The target is a carrier domain-containing protein from Myxococcota.

Target sequence: MDATSVNQALKGFITEKLLHGDGADLTDHTPLLEWEIVDSLAMVSLLTFVQKTFGVTIPDAEVSPRNFQSIEALQNLIVNVAQDRPEAADGDTNKGA

Starting minibinder: SRRLAAYAGRRLTKEERIARLERYDAEAEQMIREIEASPNPDPEFLAEVREARAKIQQRLRKVQRAPGDPPFDSENFAILKQFGRVVQRYRYLQ

Predicted structure:
């Protein structure tokens, strides 16, 4: 999973679902929270999109203003969560069985 | 369209923010009515929805009374996150 493909997917989702196709002026630094592009209902949809698209579940503690303020911040969060996946946790079935 | 693109690239007006909070209040009110009318209302979830609504109403009053347009802050984000969780749970229970 690379940052460029995450960036493009986020821009696509935000443009289509949150901005109704009118995302020509959307940038990596557009203030998603301050301009209320991401509101309560959009947050639910966005987290679902991230789960379905990248297989990433963002921990509740990481759902924060710092991480959701911009596409760049959200992109970096997604990449970091995906990389921080515990190797033993996902593949850890009972070895002694 | 061009109207949506212009707003997408711009901060919501104070009036638009008030209207959005009023919509959230109405959604919370509707959820409360439907939970209360259900055959076995969950009092713990009902209390959670009422708490989220109270915070929306408090924020609405703050925005309405402010001399300008108050900035986004961590309290604002906490309300956004809490209401989102309440809506998600409500939709799951339907």

All structures and binding effects described here are computed, not measured.

## Round 1: G9S, Y24L

Together, G9S and Y24L are predicted to be highly damaging relative to the starting design, our first template. On binder helix 2, Y24 hydrogen-bonds to target D39 and lies against D39, S40 and L41. Leucine reaches only the last two, and binder salt bridges to target E34 and E36 also disappear. The shorter side chain may be responsible, though G9S could contribute by stiffening a loop.

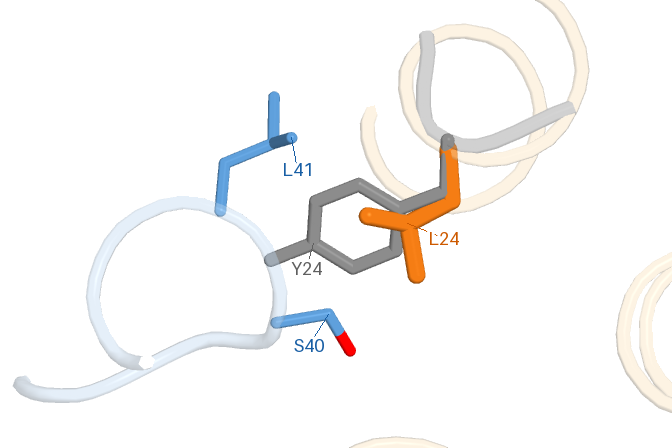
Y24L near target S40 and L41 (blue), with the old side chain (gray) overlaid on the pose of the new one (orange). In every panel, a dashed line is a polar contact in that particular model; the text goes by what most predictions agree on, which may be fewer bonds.

## Round 2: I79V, F83I

The I79V/F83I variant is expected to be a weaker binder. Both helix 4 positions keep their contact with target S40, marginal at 79 and closer at 83, so the contacts do not explain the decline.

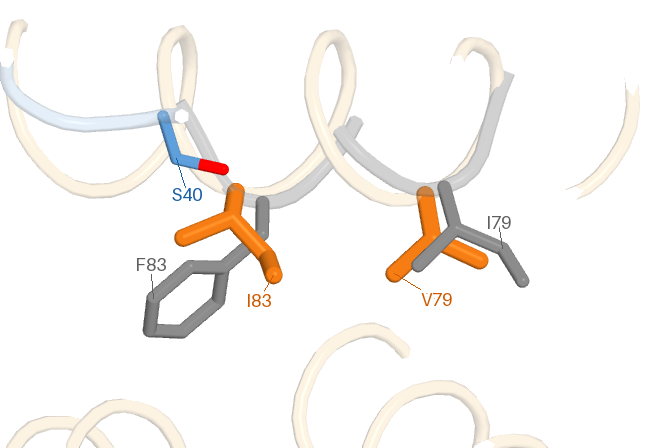
F83I and I79V beside target S40.

## Round 3: R10Q, Y24F, F83Y

Combining R10Q, Y24F and F83Y is predicted to be severely damaging. Without its hydroxyl, binder residue 24 loses the hydrogen bond to target D39, and both new rings only graze target S40. Binder position 10 stays peripheral, which points tentatively to the aromatic swaps.

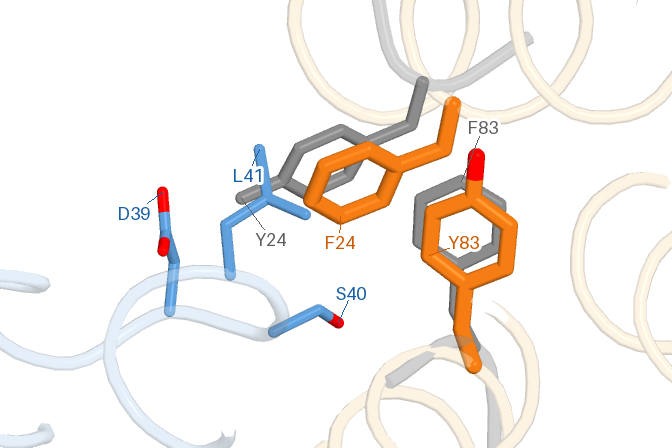
Y24F and F83Y with target D39, S40 and L41.

## Round 4: S1R, L80M

S1R with L80M is predicted to be tolerated, with no real gain, so the template stays. Binder residue 1 remains off the interface. On helix 4, methionine reproduces leucine's packing against target D39, S40 and M43 and keeps the backbone hydrogen bond to S40, suggesting that either hydrophobic chain fits.

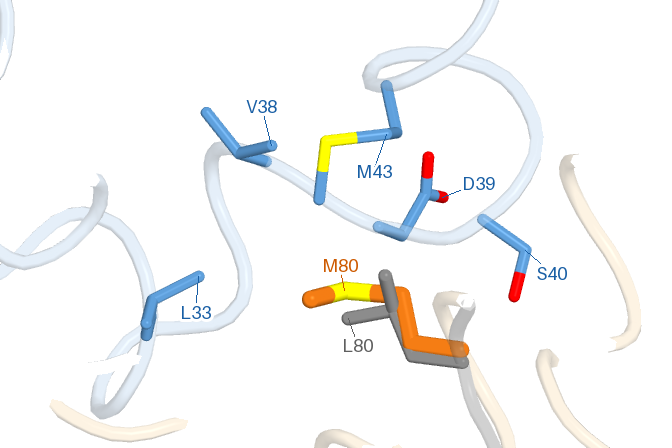
L80M among target D39, S40 and M43.

## Round 5: F77L, K81R

F77L plus K81R is expected to give a much weaker binder. Leucine still touches target L33, M43 and V63 through P65, but may fill this largely hydrophobic patch less well than a ring. Arginine keeps the salt bridge to target D60 while losing lysine's hydrogen bonds to the D60 and V63 backbone. Either helix 4 mutation could matter.

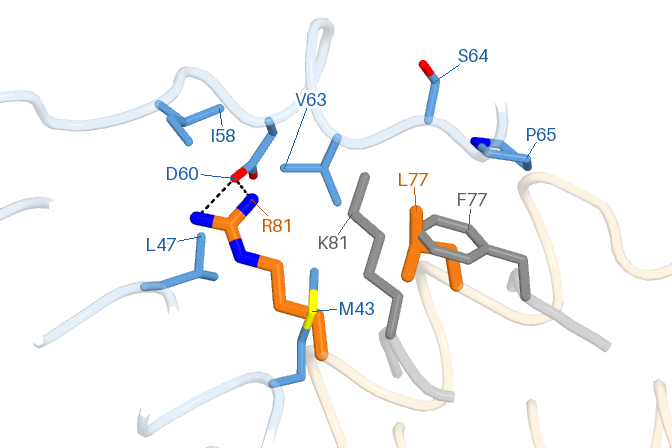
F77L and K81R facing target M43, D60, V63 and P65.

## Round 6: L4I, R20Y

The L4I/R20Y pair is predicted to be very damaging. On binder helix 2, tyrosine hydrogen-bonds to target E36 but cannot replace arginine's salt bridges to E36 and D39. The pose shifts and binder Y24 lets go of target D39, perhaps because the rigid new ring fits poorly. Binder I4 only brushes target H20.

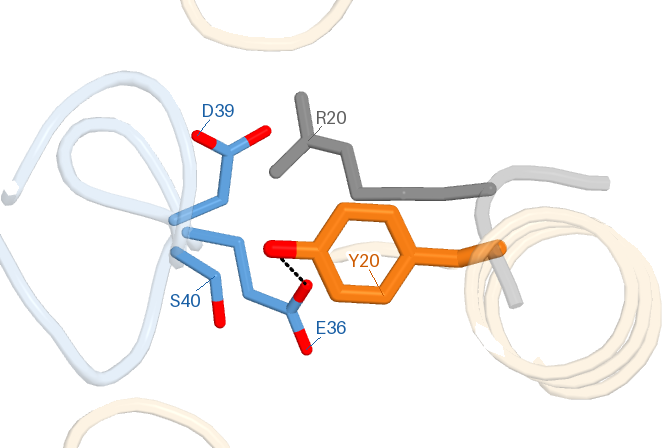
R20Y near target E36, D39 and S40.

## Round 7: E27Y, F72K, K81V

With E27Y, F72K and K81V, the design is expected to be a far weaker binder. No reliable binding pose emerges. In the template, binder F72 rests on target L33 and E34, and binder K81 pairs with target D60. Removing both the ring and that pairing plausibly costs more than changing the binder's peripheral E27.

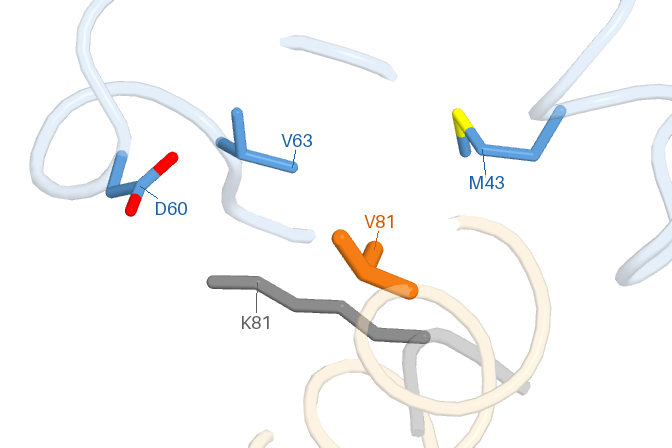
K81V with target M43, D60 and V63.

## Round 8: A5I, L12M, F77H

A5I, L12M and F77H together are predicted to be strongly damaging. The binder cannot be placed with confidence. Polar histidine may be a poor match for target L33, M43 and V63, although the other mutations alter side chains that touch target D22 and E36.

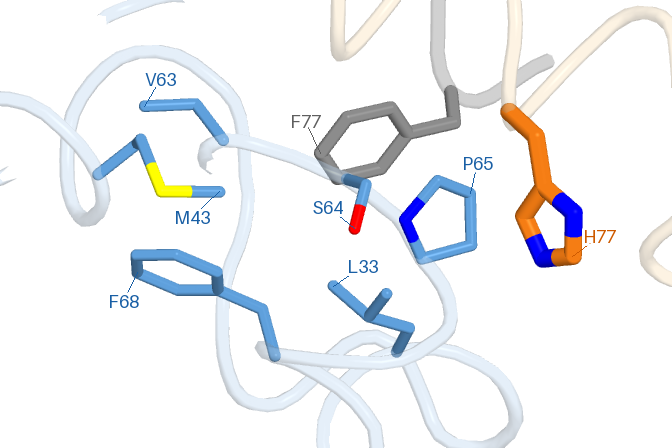
F77H amid target L33, M43, V63 and P65.

## Round 9: S1T, A8E, K81R

A weaker binder is expected from S1T, A8E and K81R. On binder helix 1, glutamate gives up alanine's contact with target L19, an unlikely partner for a charge. Arginine again keeps the target D60 salt bridge without lysine's backbone hydrogen bonds. Either loss could contribute, while binder residue 1 remains unengaged.

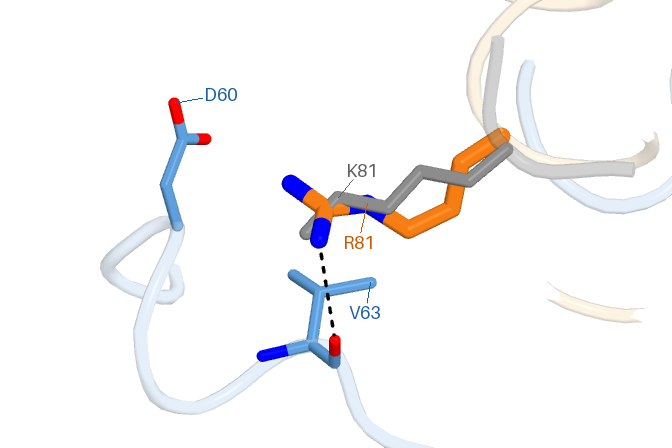
K81R beside target D60 and V63.

## Round 10: L12P, R17Q, F83H

The combination of L12P, R17Q and F83H is predicted to be advantageous and becomes the template. In the loop before binder helix 2, proline touches target W35 as well as E36, and may steady the backbone. Binder Q17 gives up a salt bridge to target E36, while binder H83 stays against target S40.

Elsewhere, binder F72 gains a backbone hydrogen bond to target E34, and binder Y24 loses its hydrogen bond to target D39, so that bond appears dispensable. No single mutation can take the credit.

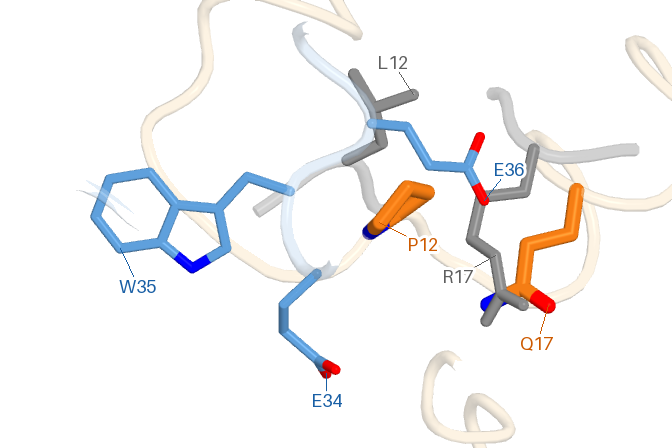
L12P and R17Q near target E34, W35 and E36.

## Round 11: A6F, G84E

Adding A6F and G84E is predicted to be highly damaging. Both side chains actually gain contacts, phenylalanine around target L19, W35 and I37, and glutamate with target M43, V44 and L47. However, the latter puts a charge against a hydrophobic surface, which may outweigh the extra packing. Binder F77 also loses touch with target M43.

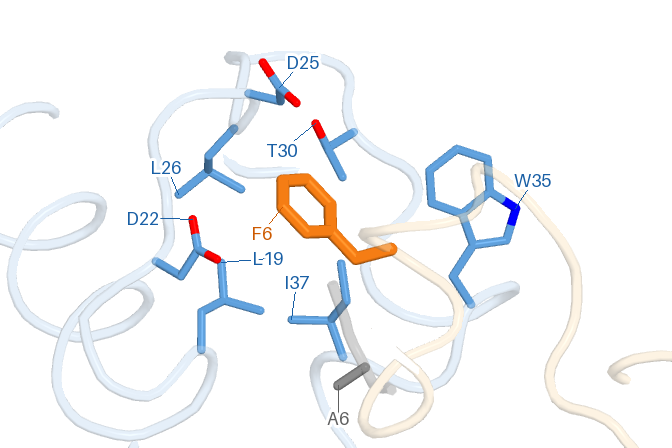
A6F near target L19, W35 and I37, with the old binder overlaid on the new pose.

## Round 12: R11G, Q17R, R85K

R11G, Q17R and R85K are expected to make a weaker binder. Glycine removes the binder loop's salt bridge to target E34, and binder F72 loses its hydrogen bond to the same residue. New salt bridges from binder R17 to target E36 and from binder K85 to target D60 apparently do not compensate.

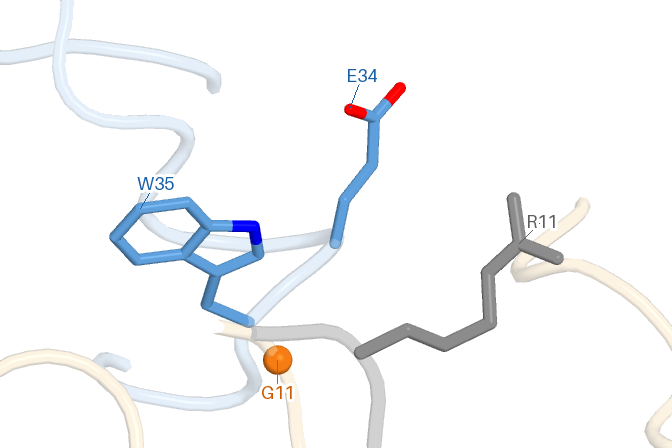
R11G beside target E34 and W35.

## Round 13: R20W, F72M

Pairing R20W with F72M is predicted to be severely damaging. There is no dependable pose to inspect. Tryptophan may be too bulky beside target E36 and D39, echoing the tyrosine result, while methionine removes the ring that lies on target L33 and E34.

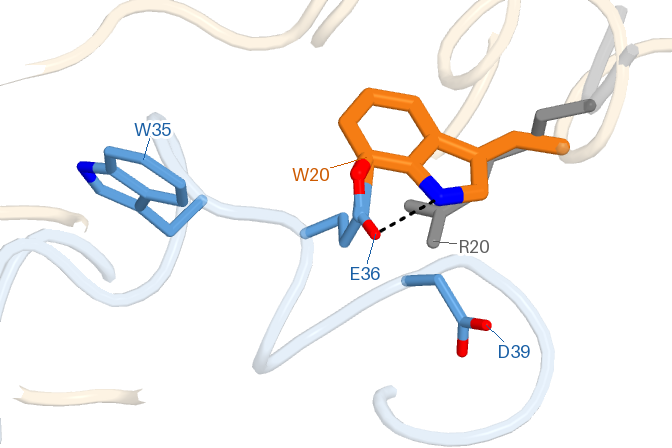
R20W with target W35, E36 and D39.

## Round 14: R11G, R20G, R85K

R11G, R20G and R85K are predicted to be tolerated, about level with the template, which is kept. The glycines lose salt bridges to target E34 and E36, while lysine adds one to target D60. Binder R20 thus seems expendable in this combination, suggesting that aromatics there bring a problem beyond lost charge. Why this variant fares better than that of round 12 is unclear from the contacts.

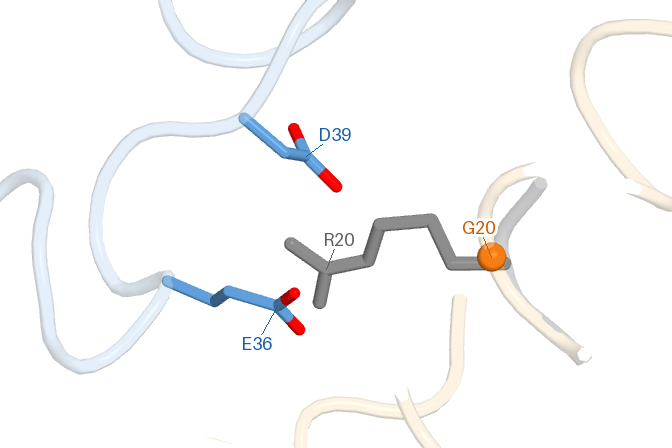
R20G near target E36 and D39.

## Round 15: F77Q, R85Y

A much weaker binder is expected with F77Q and R85Y. Its placement is uncertain. In the template, binder R85 hardly reaches target D60, whereas binder F77 nestles among target L33, M43, V63, P65 and F68, making polar glutamine the likelier cause.

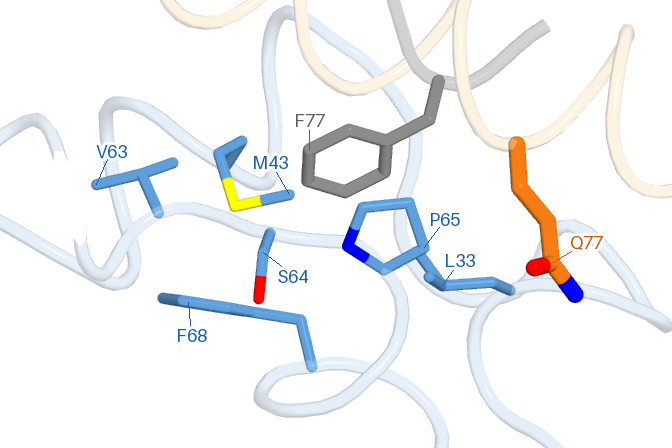
F77Q among target L33, M43, V63, P65 and F68.

## Round 16: R10V, F77H

R10V alongside F77H is predicted to be very damaging. Again, no trustworthy pose results. Binder R10 only skims target W35 in the template, so suspicion falls once more on putting a polar group into the target's hydrophobic patch.

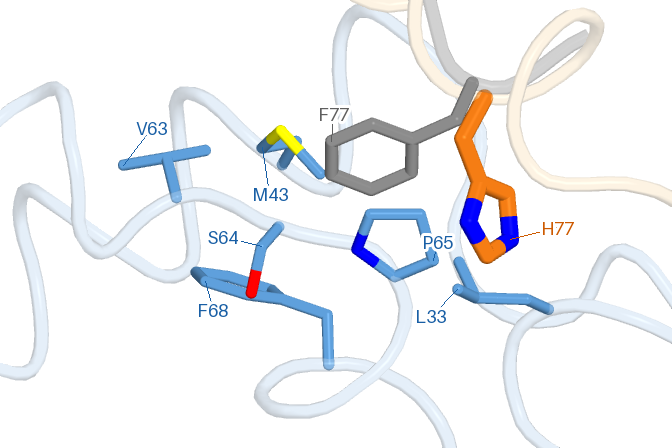
F77H overlaid on the template's pose, near target L33, M43, V63 and F68.

## Round 17: G84A, V87I

G84A with V87I is expected to give a stronger binder, and both are carried forward. On binder helix 4, alanine packs against target S40 and M43, where glycine offered a backbone hydrogen bond to S40. Isoleucine shifts its position's contact from target L41 to V44. Modest, uncharged additions seem to suit this target helix, though their effects cannot be separated. Binder Y24 also gains a hydrogen bond to target S40, while binder R11 and F72 lose their polar links to target E34.

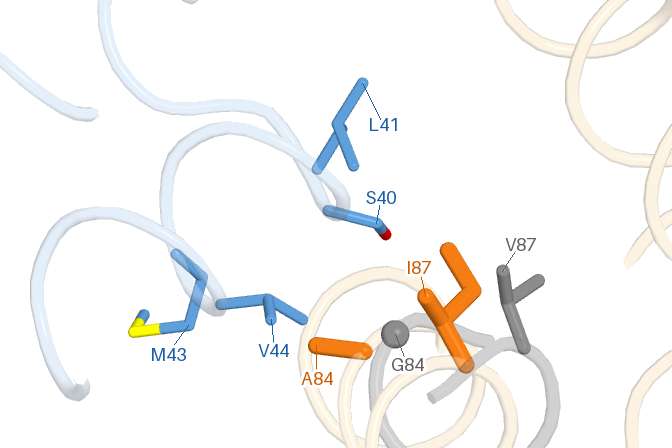
G84A and V87I against target S40, L41, M43 and V44.

## What this target wants

The best design carries L12P, R17Q, F83H, G84A and V87I, and is expected to be a far stronger binder than the start, with a confidently modelled interface.

Final sequence: SRRLAAYAGRRPTKEEQIARLERYDAEAEQMIREIEASPNPDPEFLAEVREARAKIQQRLRKVQRAPGDPPFDSENFAILKQHARVIQRYRYLQ

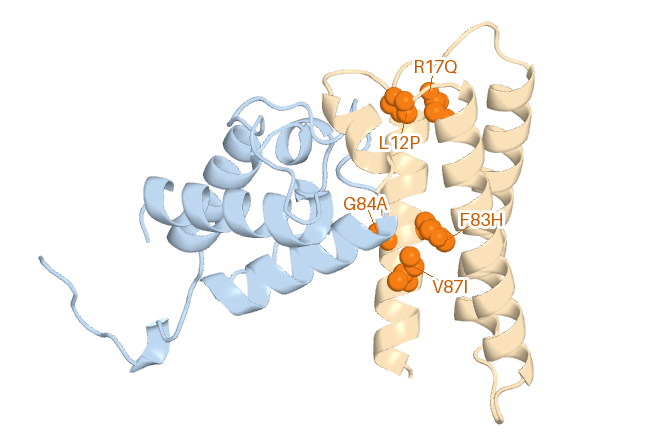
The final complex, with the target pale blue, the binder pale orange and the mutated side chains as orange spheres.

The predictions favor an interface built around binder helix 4: phenylalanine at 77 for the target's L33/V63/P65 patch, leucine or methionine at 80 beside target M43, and lysine at 81 to engage both target D60 and the nearby backbone. Binder H83, A84 and I87 extend the packing along target S40, M43 and V44.

Around that core, they favor binder P12 against target W35 and E36, binder Y24 with its hydroxyl near target D39 and S40, and binder F72 over target L33. Binder R20 complements the target's acidic E36 and D39, although extra salt bridges do not reliably improve predicted binding.

On the binder, the predictions argue against polar residues at 77, aromatics at 20, a negative charge at 84, and replacing Y24, F72 or K81. Every round combines mutations, so each of these preferences remains an inference.